# Designing a minibinder for a strand edge and its neighbouring helix

An exposed strand edge poses a particular chemical problem. Its backbone groups offer hydrogen bonds, but water satisfies them well, so a binder has to pair with them while also fitting the greasy and polar side chains nearby. Here the edge belonged to a metallophosphoesterase family protein from Clostridium, and the binder had 94 residues.

Target sequence: MAKYVISDLHGCYEDYIKMLDLIKFAKEDELYILGDIFDRGNEALEIYEHIVANKNIYLIKGNHEQLVENYFKEEGFKSIKDLNNITLKYGIDNIRSKLIFKGIKYQETLYRYLKELPIYKVVDNFILVHGGLTIPDEKSTLKEILDKNPSENLLWYRNHIDNEKYHYKYKIICGHTPTISINEKGKILKRKSYIYIDCGCSFREYGGCLGCLNLDTEKEYYI

Starting design: MKTSEKGGYYYATSTIRVRKEFFMLLEKVYVDLANFVRDSKERTGADVTILVNLAEEGDNIYVIVRLETDSKQVLDDFIRFMKDLIEEIEELQQ

All structures were predicted, and every change in binding was a computational model's judgement of those structures, with nothing measured.

At the start, binder residues I50 to L54, in the third strand, ran along target residues L83 to L88. The binder's first helix lay alongside, reaching from target F101 at one end to target Y90 at the other.

## The paired strand and the helix beside it

The first design changed I to D at position 50 and L to Y at position 54, and predicted binding was far weaker. Binder I50 had paired its backbone with target L88 and packed against it, while binder L54 had rested on target L83 and N84. The variant could not be placed reliably. A charge beside a leucine, or a large ring at the strand's other end, may have disturbed the pairing.

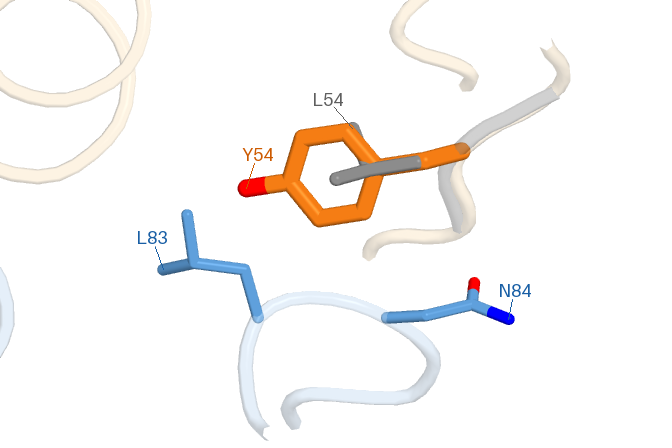
L to Y at position 54, overlaid on the earlier pose near target L83 and N84, with the old side chain gray, the new one orange and target residues blue. Dashes in these pictures mark polar contacts in a single prediction; the text goes by what most predictions agree on, which may be fewer bonds.

Changing E to K at position 27 and K to H at position 41 left the ranking about level. Binder residue 27 still touched target F101, and residue 41 still touched target Y90, although binder A34 and N35 lost contact with target N94. Tolerance of a charge reversal suggests that position 27 offered F101 mainly the hydrocarbon stem of its side chain. The starting sequence remained the working design.

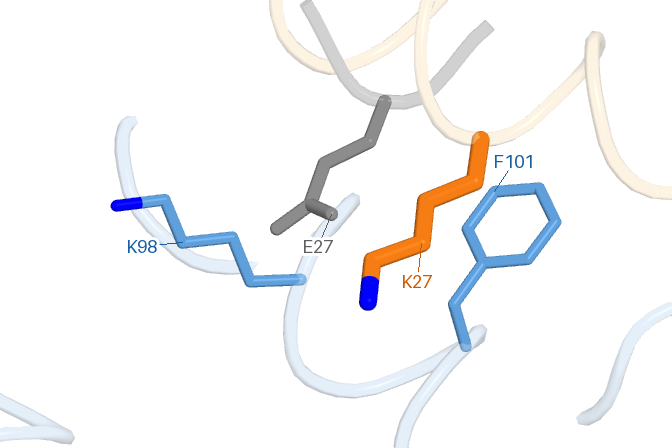
E to K at position 27, with target K98 and F101.

With E to V at position 27 and Y to I at position 30, the design ranked much lower. Binder Y30 had covered target L83 and I86 and hydrogen-bonded to the L83 backbone. Isoleucine has neither that reach nor a hydroxyl, and both replacements branch near the backbone, which helices tend to disfavor. No dependable pose emerged to distinguish these explanations.

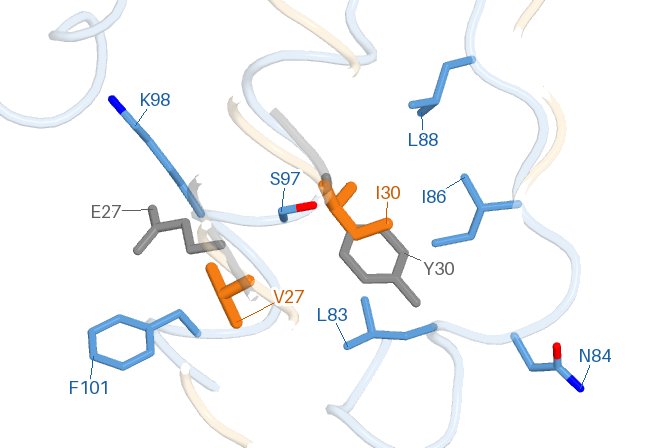
Y to I at position 30 and E to V at position 27, with target L83, I86 and F101 among the residues drawn.

The next pair, E to Q at position 42 and I to Y at position 50, was predicted to impair binding severely. Binder E42 had hydrogen-bonded to target Y90, which glutamine could in principle also do. A tyrosine crowding target L88 seems the likelier problem, but the changes came together and the complex was uncertain.

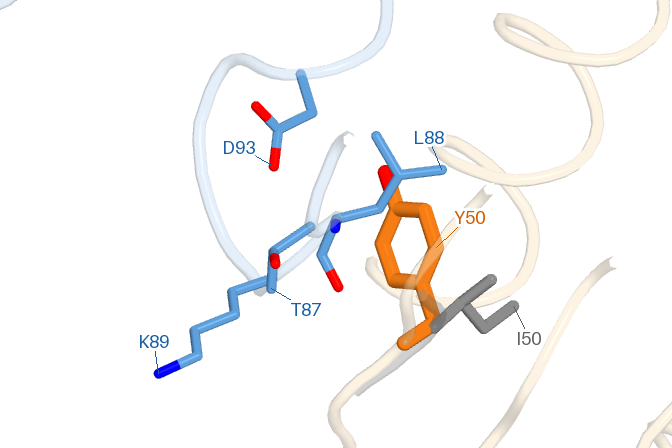
I to Y at position 50, overlaid on the earlier pose near target T87, L88, K89 and D93.

Predicted affinity was lower for R to E at position 38, I to L at position 50 and V to S at position 52. Binder R38 had leaned on target Y90, and V52 had paired with the backbone of target N85 and I86. The new arrangement was unresolved. Both strand changes removed a beta-branched residue, a kind that favors extended backbone, so the pairing edge may have loosened.

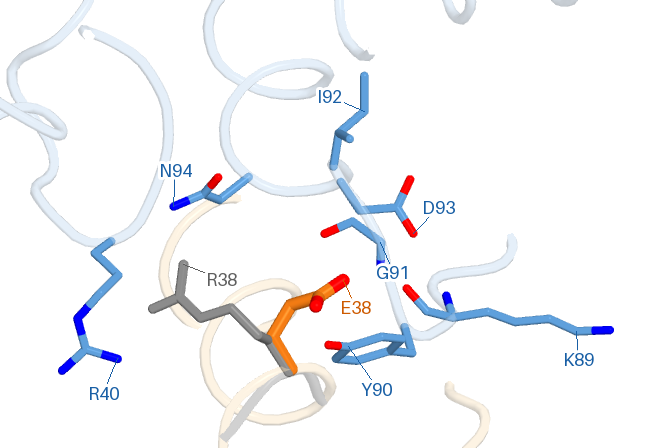
R to E at position 38, overlaid on the earlier pose, with target R40, Y90 and neighbouring residues.

A design with E to F at position 27, K to R at position 41 and V to I at position 52 was inferior by the score. The original binder residues had met target F101, Y90 and the N85–I86 backbone, respectively. Two changes were conservative and the other offered a ring to F101, yet the model found no convincing placement. The contacts do not explain this result.

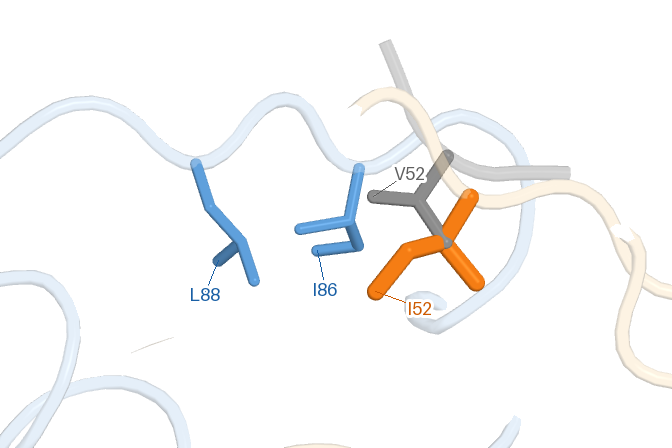
V to I at position 52, with target I86 and L88.

Changing V to H at position 31 and V to W at position 52 made predicted binding much weaker. Binder V31 had touched target K98, and V52 sat in the middle of the paired strand. Tryptophan was plausibly too bulky to let the backbones meet, though without a trustworthy pose histidine could not be cleared.

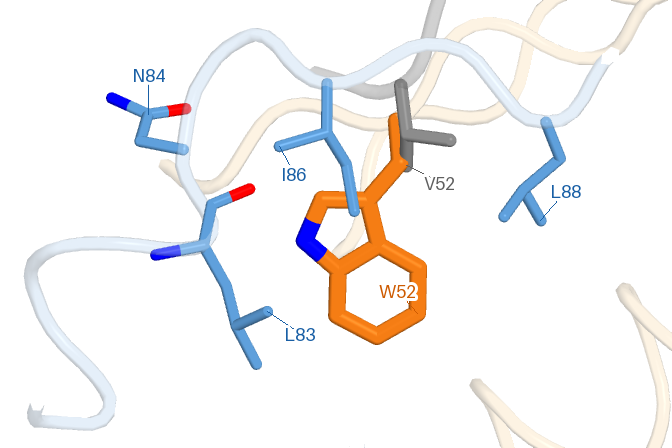
V to W at position 52, with target L83, N84, I86 and L88.

The combination of E to D at position 27, A to M at position 34 and L to F at position 54 also ranked far lower, with no settled binding mode. Binder A34 had lain against target N94, where methionine might hold the helix away. Aspartate shortened the stem available to target F101, and phenylalanine added bulk beside target L83. Any of these could have contributed.

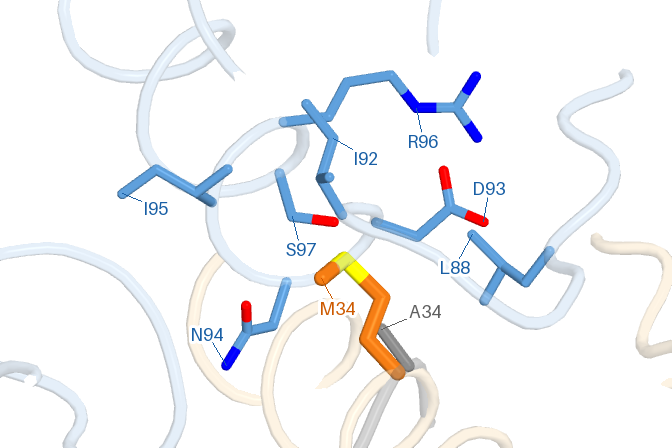
A to M at position 34, overlaid on the earlier pose, with target L88 and residues I92 to S97.

## Side chains around target L88

Predicted affinity was essentially unchanged by F to V at position 23, V to I at position 37 and I to V at position 50. Binder residue 23 had no lasting contact before or after. I37 kept target L88 and K89 and reached Y90, while binder E42 lost its hold on Y90. V50 no longer packed on target L88 but retained the backbone pairing, suggesting that a smaller beta-branched residue could serve there. These changes were not kept.

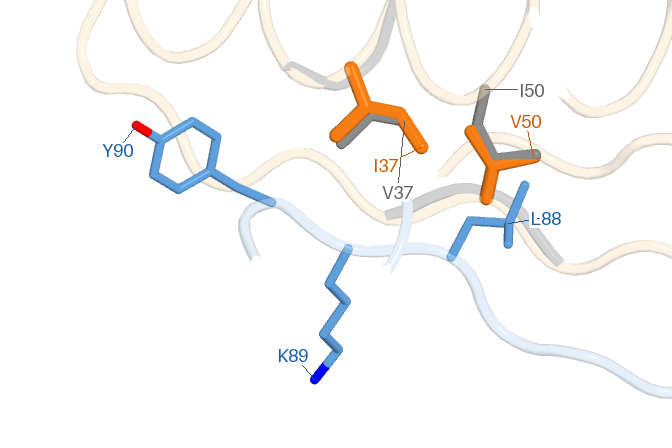
V to I at position 37 and I to V at position 50, with the old binder overlaid on the new pose beside target L88, K89 and Y90.

F to L at position 23 together with V to I at position 52 was predicted to improve binding. Binder L23 still made no steady contact. I52 preserved the pairing with target N85 and I86, and its extra carbon reached target L88. That added nonpolar packing is a plausible source of the gain, though position 23 could have acted indirectly. I52 had also appeared in an earlier, lower-ranking design, whose other changes may have masked a benefit. This variant became the working design, carrying L23 and I52 forward.

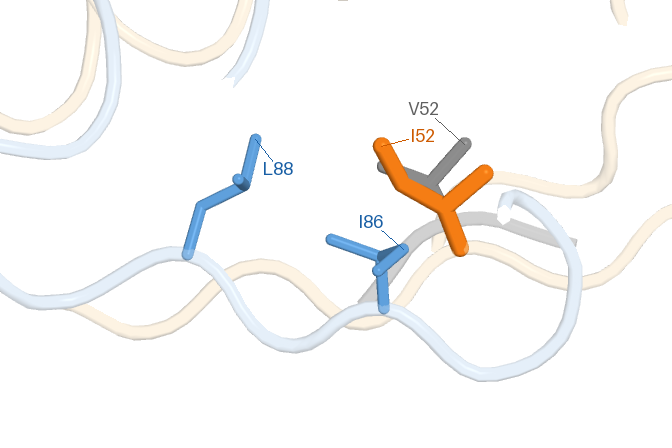
V to I at position 52, beside target I86 and L88.

## The binder helix and the outer side of the strand

The design with L to V at position 26, E to Q at position 27 and Y to H at position 30 ranked lower than the new working design. Binder V26 lost target F101 and only grazed L83. H30 touched target I86 and S97 but gave up tyrosine's packing and hydrogen bond at L83. Q27 added contacts with target S97 and K98, binder L23 and M24 reached F101, and binder E42 formed a salt bridge with target R40. These gains apparently did not offset the losses, which included binder N35's bond to target N94 and T49's contact with target K89.

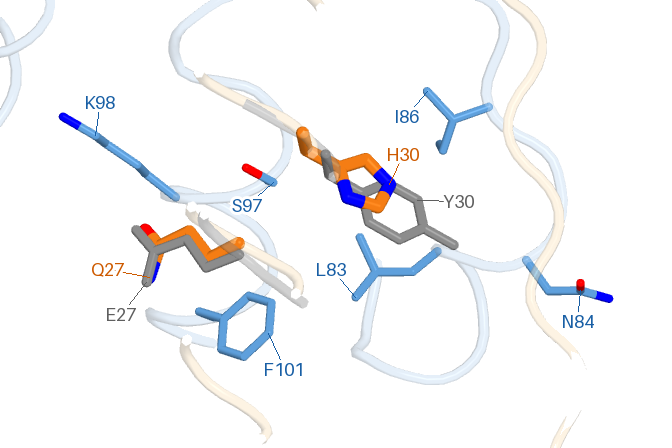
Y to H at position 30 and E to Q at position 27, with target L83, N84, I86, S97, K98 and F101.

M to R at position 24 and V to Q at position 31 made little difference to predicted binding and were set aside. Binder residue 24 stayed out of steady contact, and Q31 lost valine's contact with target K98 without finding a partner. Binder Y30 gained target S97 and R38 gained target N42, perhaps balancing the loss of A34 and N35 from target N94.

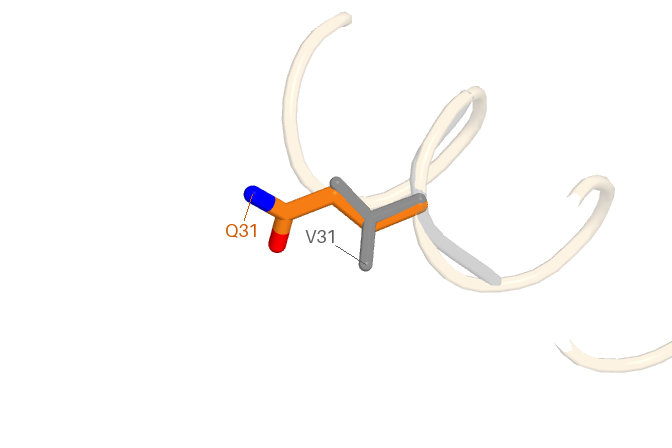
V to Q at position 31, with the old binder overlaid on the new pose and no target residue near enough to draw.

Predicted affinity was far lower after E to P at position 27, I to V at position 50 and L to F at position 51. Binder L51 had only brushed target I86 and T87, and V50 had been tolerated before. Proline lacks the backbone hydrogen that a helix needs, so distortion near target F101 is a reasonable suspect, although no reliable pose was available to show it.

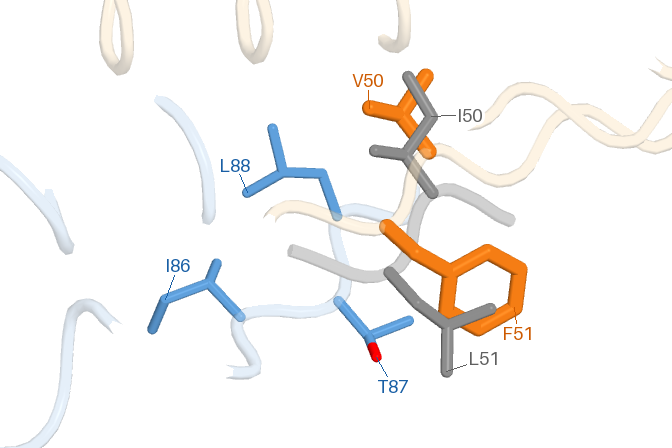
I to V at position 50 and L to F at position 51, with target I86, T87 and L88.

Changing Y to K at position 30 and L to I at position 33 gave a design markedly inferior by the score, with an uncertain placement. Binder L33 had scarcely reached target L88, whereas lysine replaced the ring covering target L83 and I86 with a flexible, charged chain. Every replacement of Y30 had accompanied a decline, which suggests that it mattered, though it was never changed alone.

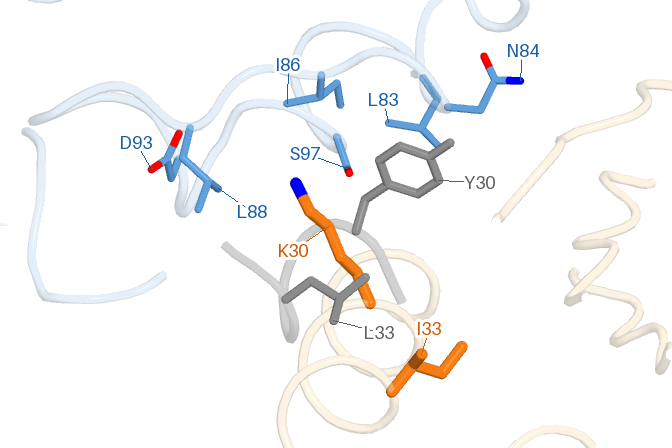
Y to K at position 30 and L to I at position 33, with target L83, I86, L88 and nearby residues.

With V to Q at position 31, V to D at position 37 and L to R at position 51, predicted binding was much stronger. Binder Q31 left target K98, packed against N42 and N94, and hydrogen-bonded to N42 and the N94 backbone. An amide suits such a polar patch because it can both donate and accept hydrogen bonds. Binder D37 kept target L88 but lost K89, and R51 lay against target T87.

Elsewhere, binder L23 and M24 reached target F101 and the E27 backbone bonded to target S97, while N35 lost target N94 and T49 lost target K89. Since Q31 had found no partner in its earlier appearance, its fit probably depended on the accompanying changes, perhaps through a shift of the helix. None can take sole credit, and all three entered the working design.

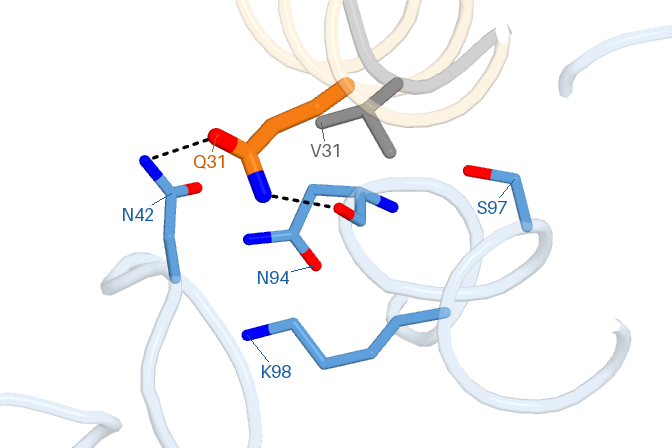
V to Q at position 31, with target N42, N94, S97 and K98.

L to I at position 23 and N to T at position 53 ranked about the same as that working design and were not adopted. Binder I23 still met target F101, and L26 gained target L83. T53 packed against target N85 in place of asparagine's hydrogen bond, suggesting that this bond was dispensable.

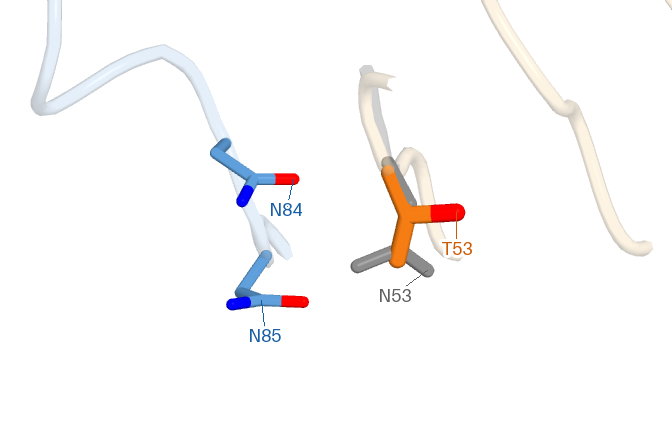
N to T at position 53, with target N84 and N85.

## The whole interface

The best design overall carried L23, Q31, D37, R51 and I52. It ranked far above the start, with a confidently predicted interface.

Final design: MKTSEKGGYYYATSTIRVRKEFLMLLEKVYQDLANFDRDSKERTGADVTIRINLAEEGDNIYVIVRLETDSKQVLDDFIRFMKDLIEEIEELQQ

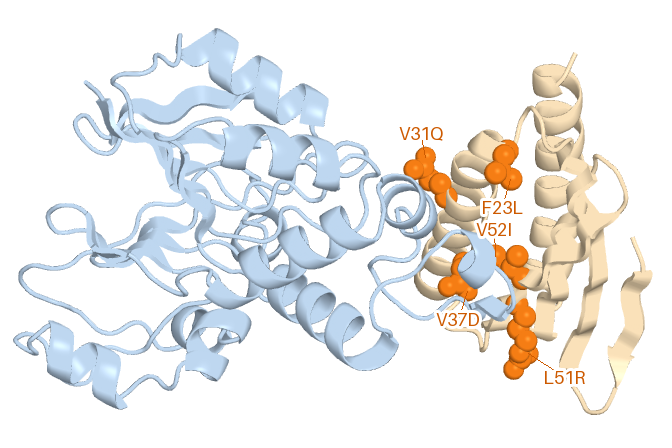
The final complex, with the target pale blue, the binder pale orange and side chains that differ from the start as orange spheres.

The predictions favor a binder strand that pairs with target N85, I86 and L88 through modest, beta-branched side chains: isoleucine or valine at position 50 and isoleucine at 52. Leucine at 54 covers target L83 and N84, and arginine at 51 can lie over T87.

On the binder helix, they favor tyrosine at 30 against target L83 and I86, nonpolar residues at 23, 24 and 26 around F101, and a long side chain at 27. The polar patch at target N42 and N94 suits glutamine at 31, in the company of D37 and R51, with small alanine at 34. Binder R38 and E42 finish the interface at target R40, the latter through a salt bridge.

Although these changes were only tried in combinations, the predictions argue against aromatic residues in the paired strand, aspartate at 50, bulk at 34, proline within the helix and the loss of Y30.